Engineer: An arginine juts from a helix on our target, a putative pre-16S rRNA nuclease from Planctomycetota, and meets an aspartate on our antibody Fv.

Target: MRFLAVDFGEKRTGLAVCDEKETMAFPLTVLEGQGGLANRIAKIAKEEQAQGFVMGLPLNMDGTEGDRAARVRHFTEKLSQVTDLPVFFHDERLSSFEAENKLAGHLTRKKKKKHLDAVAAAGILESFLQKRREMPED

Starting Fv: VH: QITLKESGPTLVKPTQTLTLTCTVSGFSLKYRSINWIRQPPGKALEWLGVIKLRGKKRYNAAFMSRLTITKDNSKNQVVLTMNNMDPVDTATYYCARAYNPSTSGSFDYWGQGTLVTVSS VL: DIQMTQSPSSLSASVGDRVTITCKASQDIRNYLAWYQQKPGKAPKLLIYDASYRKTGVPDRFSGSGYGTDFTFTISSLQPEDIATYFCQQGSRLPLTFGQGTKLEIK

A model of the two together, with the target as the first chain:
């Protein structure tokens, strides 16, 4: 399944995509602001031929949900109103630090600054793909 | 507009096979799981089973020996087949869509339901 | 199977009252709990998902809380249109199971 990962932020939202075979995550782009954000993400998902979304879910240290998780869920409900693609939540505490460093290491210094949020989204997606390989579900 | 609608016979004789069709509109069966749930008169809802977006099926063990769920994505249809009907199977039968963005089995859209009476 | 037990089985209250319904799971279900409203002759309507989150379009007088085995559903100020049966549903383990329902009536 080709996923579009979303690292939702109030100022900037990072996007990443994987191949249909789920072998690797790639940073895609960063969206600025919240104006029409759900529609903009749905349009990109269609252009990328994504088959589902992976939403990073920022949990508290004890695994409970706080204000940041509530904001992600509220946004995700808006996204679900403009697209019928399935949404998968992934615990951001599980994101792959090594995958983020590897992806960042392939960028120039100028591109690193510009793409940091997209690299974070790719880390979320890589962590999600690793978990799917360990516990495959439909 | 998202809709689900159950269709099929409303009266079935004991031992006969029930076949119900859930027709969906406003979304794709490629991207949503469809569940079958029934409600006997005056009783709690009972989950029967699910067909997931890639075709994997899970059944309630209490009904597993006589229950089949299939789908045809191109026809927007999910079909419930239940063998060897008995008067205790009299219920309103619903198809329901798994809620997204929920991470666990809740149902955001339900069909209107169809009452199936099993009697001689 | 996980049993879902609601209290009370029926409830009579006045418009403007705060109404509380509880649901207890026989095993830990984390926050995998939904609340539904069902009016006579109608399909259930999802109000609350994942224990505490309102579905879009649900009035803010409806709320849910809880984690683990003990869950609470609240109507902060009862309205005449809230006459219905309410039930919880767990989504943690198959088979998915429902509470027996709480019938809510206006005095």
């Amino acid at each position: 399944m080709r996923f579009l990962a979303v690292d939702f932020g109030e100022k900037r939202t990072g996007l990443a995509v994987c191949d249909e075979k789920e072998t690797m995550a790639f940073p895609l782009t960063v969206l600025e602001g919240q104006g029409g954000l759900a529609n903009r993400i749905a349009k990109i998902a269609k252009e990328e031929q994504a088959q589902g979304f992976v939403m990073g879910l920022p949990l508290n240290m004890d695994g409970t949900e706080g204000d940041r998780a509530a904001r992600v869920r509220h946004f995700t409900e808006k996204l679900s109103q403009v697209t019928d693609l399935p949404v998968f939540f992934h615990d951001e505490r599980l994101s792959s630090f090594e995958a983020e460093n590897k992806l960042a290491g392939h960028l120039t210094r100028k591109k690193k600054k510009k793409h940091l949020d997209a690299v974070a989204a790719a880390g979320i997606l890589e962590s999600f793909l690793q978990k799917r390989r360990e516990m495959p579900e439909d | 507009q998202i809709t689900l609608k159950e269709s099929g016979p409303t009266l079935v004789k004991p031992t006969q096979t029930l076949t119900l069709t859930c027709t969906v509109s406003g979304f794709s069966l490629k991207y949503r799981s469809i569940n079958w749930i029934r409600q006997p008169p005056g009783k709690a809802l009972e989950w029967l089973g699910v067909i997931k977006l890639r075709g994997k099926k899970r059944y309630n063990a209490a009904f597993m020996s006589r229950l089949t769920i299939t789908k045809d994505n191109s026809k927007n249809q999910v079909v419930l087949t239940m063998n060897n009907m008995d008067p205790v199977d009299t219920a309103t039968y619903y198809c329901a869509r798994a809620y997204n963005p929920s991470t666990s089995g809740s149902f955001d859209y339900w069909g209107q339901g169809t009452l199936v009476t099993v009697s001689s | 199977d996980i049993q879902m037990t609601q209290s009370p089985s029926s409830l009579s209250a006045s418009v403007g009252d705060r109404v509380t319904i509880t649901c207890k799971a026989s095993q830990d279900i984390r926050n995998y709990l939904a609340w539904y409203q069902q009016k006579p002759g109608k399909a259930p309507k999802l109000l609350i998902y994942d224990a505490s989150y309102r579905k879009t379009g649900v009035p803010d007088r409806f709320s849910g809380s809880g984690y683990g085995t003990d869950f609470t559903f609240t109507i902060s100020s009862l309205q005449p249109e809230d006459i219905a049966t309410y039930f919880c549903q767990q989504g943690s383990r198959l088979p998915l199971t429902f509470g027996q329902g709480t019938k809510l009536e206006i005095k």

Analyst: The structures, and every verdict on stronger, weaker or unchanged binding, are computed rather than measured. Numbering is sequential along each chain; antibody residues carry VH or VL, and the rest are the target's.

Engineer: VL Asn31 grazes Glu65. Your verdict on VL N31K: tighter, looser or the same?

Analyst: Looser, by prediction. No reliable pose emerges, so the cause is unclear.

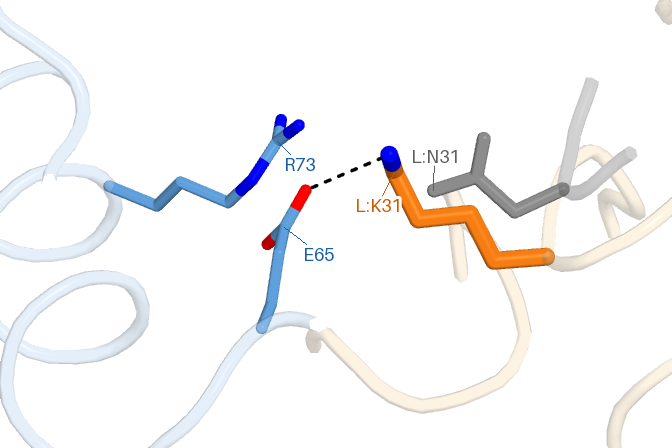
VL N31K near Glu65 and Arg73, with the old side chain gray, the new orange and target residues blue. These views use one predicted model apiece and draw its polar contacts as dashes; the discussion ignores those that don't recur across predictions.

Engineer: VH Arg32 hydrogen-bonds to Asp84's backbone. Is VH R32H likely to hurt?

Analyst: Yes, it likely hurts. Its placement is uncertain, but histidine may be too short for that bond.

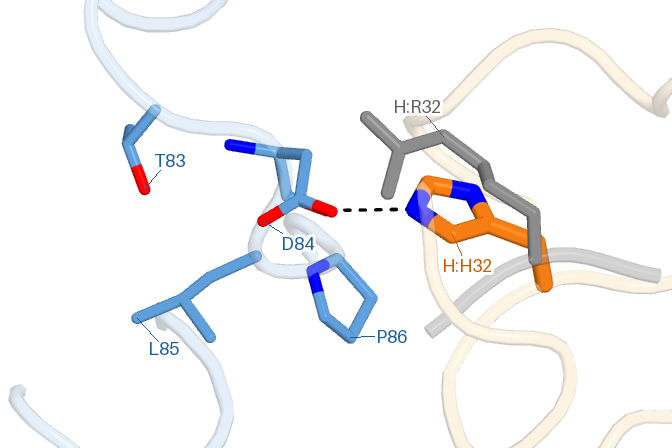
VH R32H near Asp84, Leu85 and Pro86.

Engineer: VH Ser28 brushes Asp84, and VH Gly55 brushes Asp138. Does VH S28R+G55K outperform the baseline?

Analyst: No, it is predicted to underperform. The pose is unresolved, and neither swap can be blamed alone.

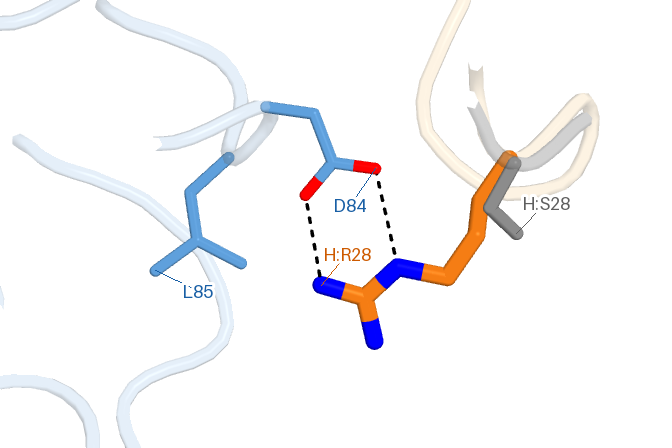
VH S28R near Asp84 and Leu85.

Engineer: VH Tyr31 rests against Leu85 and Pro86. How does VH Y31A alter recognition?

Analyst: Predicted recognition worsens. There is no dependable structure, but a methyl probably cannot cover that hydrophobic patch as a ring does.

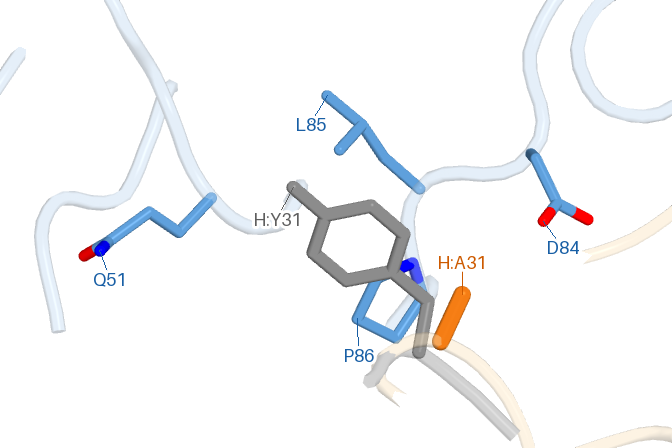
VH Y31A near Leu85 and Pro86.

Engineer: VH Asn100 hydrogen-bonds to the backbone of Leu85 and Val87, while VH Pro101 skims Thr76, Glu77 and their neighbours. Does VH N100E+P101V bind more tightly?

Analyst: Less tightly, as modelled, with no settled pose. Glutamate lacks asparagine's side-chain hydrogen-bond donor, which may matter, though the swaps are not separated.

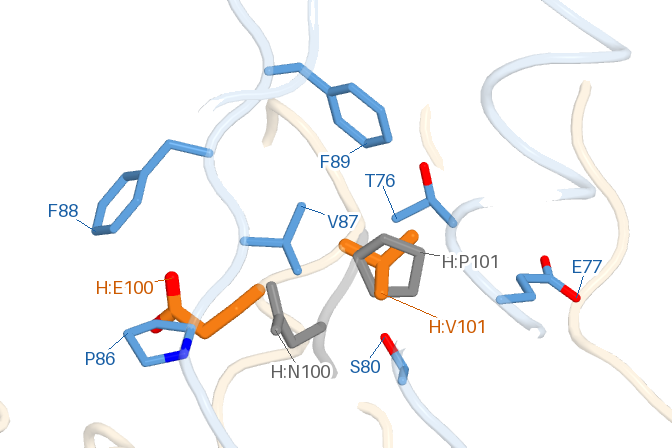
VH N100E+P101V near Thr76, Glu77, Pro86 and Val87.

Engineer: Back to VH Arg32 and its bond to Asp84. Your verdict on VH R32F?

Analyst: Predicted looser, its geometry uncertain. Together with histidine, this suggests the position needs a long hydrogen-bond donor.

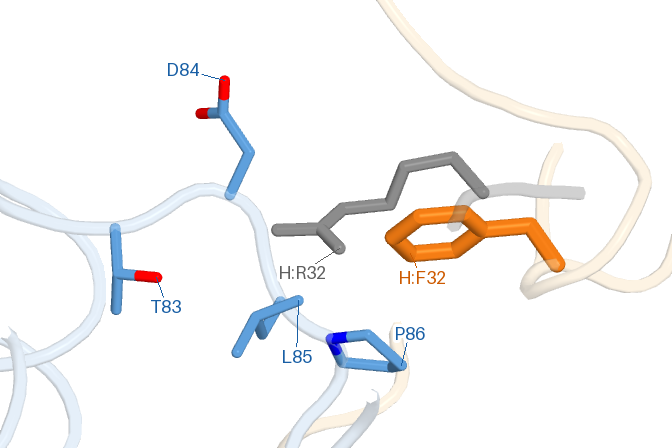
VH R32F near Asp84, Leu85 and Pro86.

Engineer: VH Gly55 only just reaches Asp138. Would VH G55T hurt?

Analyst: Yes, that is the prediction, without a clear pose. Both variants replacing this glycine lose, so the loop may need its backbone freedom.

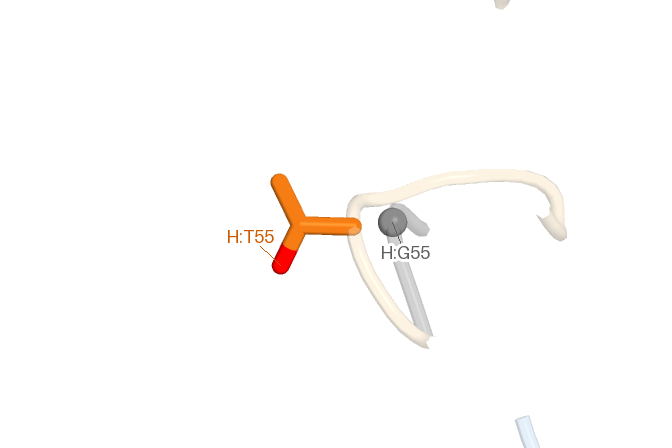
VH G55T laid onto the baseline's pose, with no target residue close enough to draw.

Engineer: VL Lys55 lightly touches Glu77. Is it correct that VL K55R outperforms the baseline?

Analyst: No, it is predicted to underperform despite keeping the charge. No trustworthy contacts explain why.

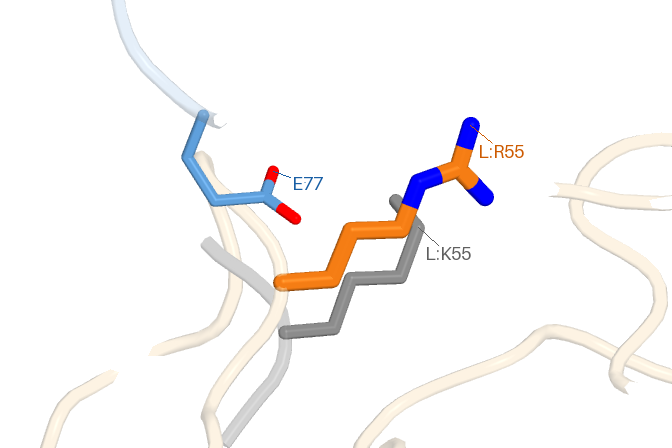
VL K55R near Glu77.

Engineer: VH Pro101 makes only glancing contact with the helix from Arg73 to Ser80, and with Val87 and Phe89. How does VH P101L alter recognition?

Analyst: Predicted recognition improves greatly, making this the baseline. The leucine lies against Thr76 and Glu77, and its backbone hydrogen-bonds to Arg73. Elsewhere, VL Tyr67 gains packing and a hydrogen bond at Gly63, while VH Tyr99 loses its bond to Glu77. Leucine probably fills space that proline leaves empty.

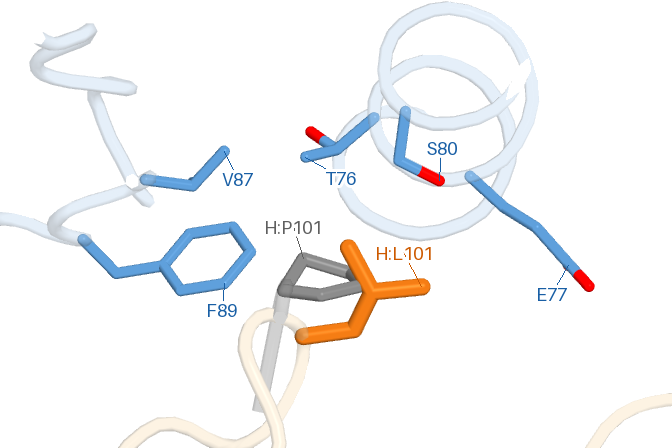
VH P101L near Thr76, Glu77 and Ser80.

Engineer: VH Phe27 grazes Asp84; VH Lys52 forms a salt bridge with Glu137 and leans on Asp138. Does VH F27L+K52L bind more tightly?

Analyst: No, far less tightly by prediction, with no convincing pose. Losing a positive charge beside the target's acidic tail is a plausible cause, but the phenylalanine swap may contribute.

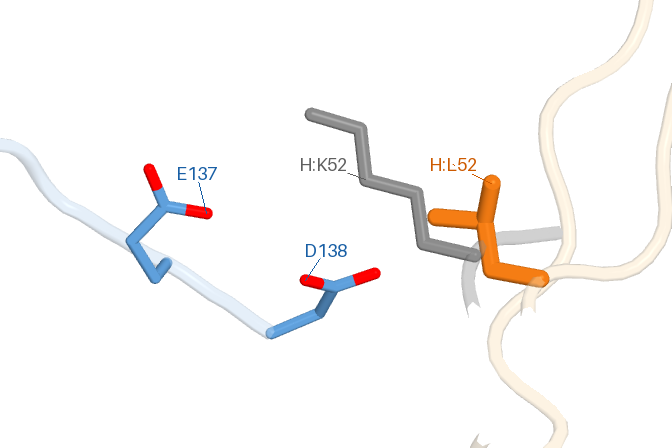
VH K52L near Glu137 and Asp138.

Engineer: VH Arg58 has marginal contact with Glu137. Tighter, looser or the same for VH R58K?

Analyst: About the same, as computed, so the baseline stays. Lysine makes no lasting target contact, suggesting a peripheral position.

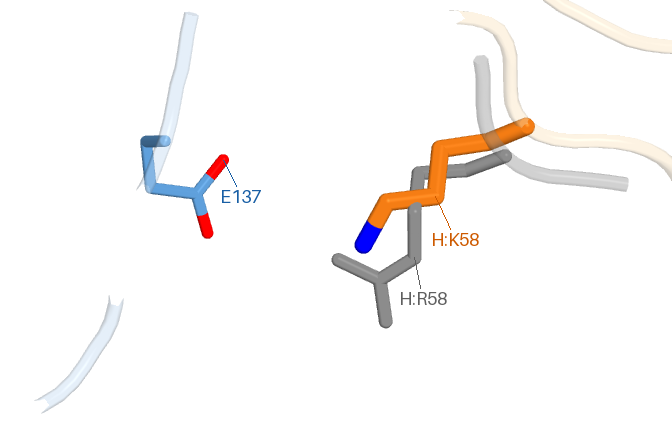
VH R58K near Glu137.

Engineer: VL Tyr53 hydrogen-bonds to Glu65 and sits against it, Ala70 and Arg73. Is VL Y53F likely to hurt?

Analyst: Yes, the predicted loss is large. Phenylalanine keeps only the Arg73 contact, and VL Tyr67 stops packing against Gly63. Either the missing bond or the reduced coverage could be responsible.

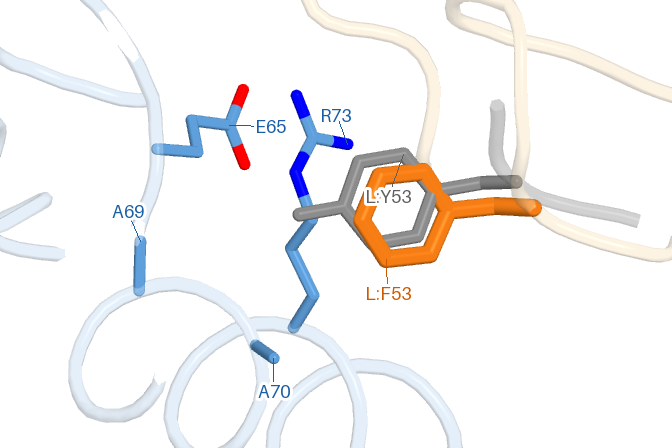
VL Y53F near Glu65, Ala70 and Arg73.

Engineer: VL Thr56 hydrogen-bonds to Glu77. Is it correct that VL T56L outperforms the baseline?

Analyst: No, predicted performance is on par, and threonine stays. Leucine rests against Glu77, so packing may offset the lost bond.

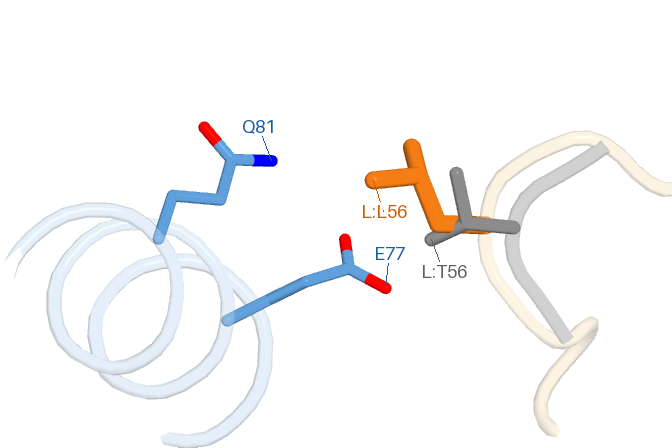
VL T56L near Glu77 and Gln81.

Engineer: VH Ala98 has no stable target contact, while VL Tyr53 meets Glu65, Ala70 and Arg73. How does VH A98Q + VL Y53W alter recognition?

Analyst: Predicted recognition improves, and both swaps join the baseline. Tryptophan covers Ala70, Arg73 and His74 without the Glu65 bond, glutamine makes no persistent contact, and VH Leu101 loses its bond to Arg73. Set beside phenylalanine, this suggests broad helix coverage can replace the hydroxyl, though neither swap is isolated.

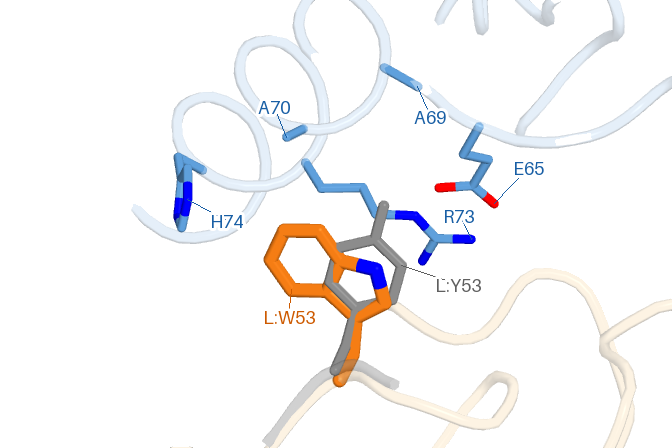
VL Y53W near Glu65, Ala70, Arg73 and His74.

Engineer: VH Gly105 has no regular partner on the target. Does VH G105R bind more tightly than the baseline?

Analyst: Yes, more tightly as modelled, and it is kept. Arginine finds no consistent partner either, so the contacts leave this gain unexplained.

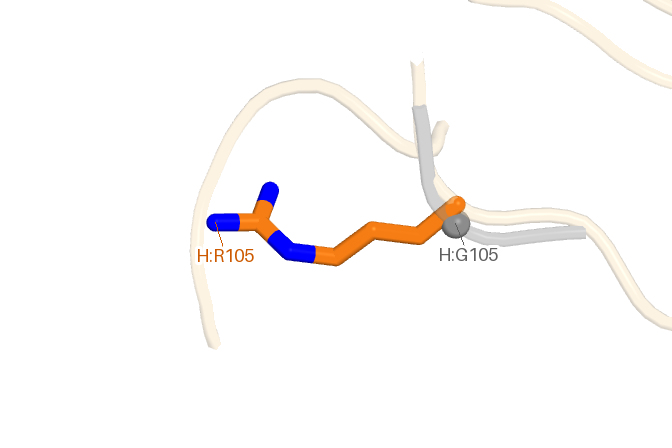
VH G105R, with no target residue close enough to draw.

Engineer: Which design is best overall?

Analyst: The one carrying VH A98Q+P101L+G105R and VL Y53W, predicted to bind far better than the start, with a confidently modelled interface.

Final Fv: VH: QITLKESGPTLVKPTQTLTLTCTVSGFSLKYRSINWIRQPPGKALEWLGVIKLRGKKRYNAAFMSRLTITKDNSKNQVVLTMNNMDPVDTATYYCARQYNLSTSRSFDYWGQGTLVTVSS VL: DIQMTQSPSSLSASVGDRVTITCKASQDIRNYLAWYQQKPGKAPKLLIYDASWRKTGVPDRFSGSGYGTDFTFTISSLQPEDIATYFCQQGSRLPLTFGQGTKLEIK

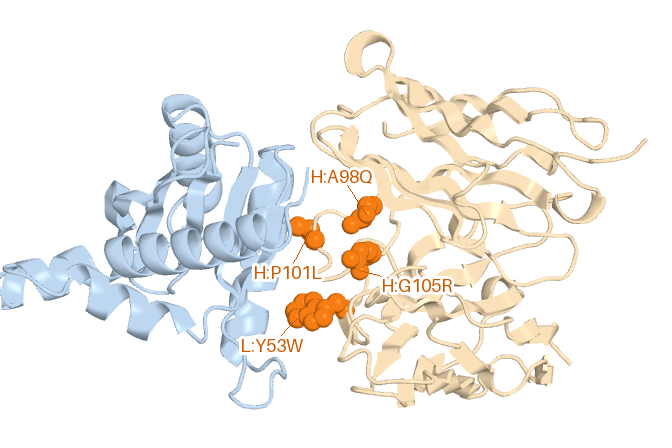
The whole final complex, target pale blue and antibody pale orange, with side chains that differ from the start as orange spheres.

Engineer: What does this target want from a binder?

Analyst: Along the helix, the predictions favor substantial hydrophobic side chains: leucine at VH 101 against Thr76, Glu77 and Ser80, and a broad aromatic at VL 53, with VL Asp50 pairing with Arg73. Glutamine at VH 98 and arginine at VH 105 belong to the best design without a clear contact role.

From Asp84 to Val87, they favor a ring at VH 31 and hydrogen bonds to the target's backbone, from VH Arg32 and probably VH Asn100. The acidic tail appears to suit a positive charge, with VH Lys52 bridging to Glu137.

They disfavor alanine at VH 31, histidine or phenylalanine at VH 32, phenylalanine at VL 53 and replacing VH Gly55. Nor is a basic residue near an acid enough: lysine at VL 31 and arginine at VL 55 both weaken predicted binding.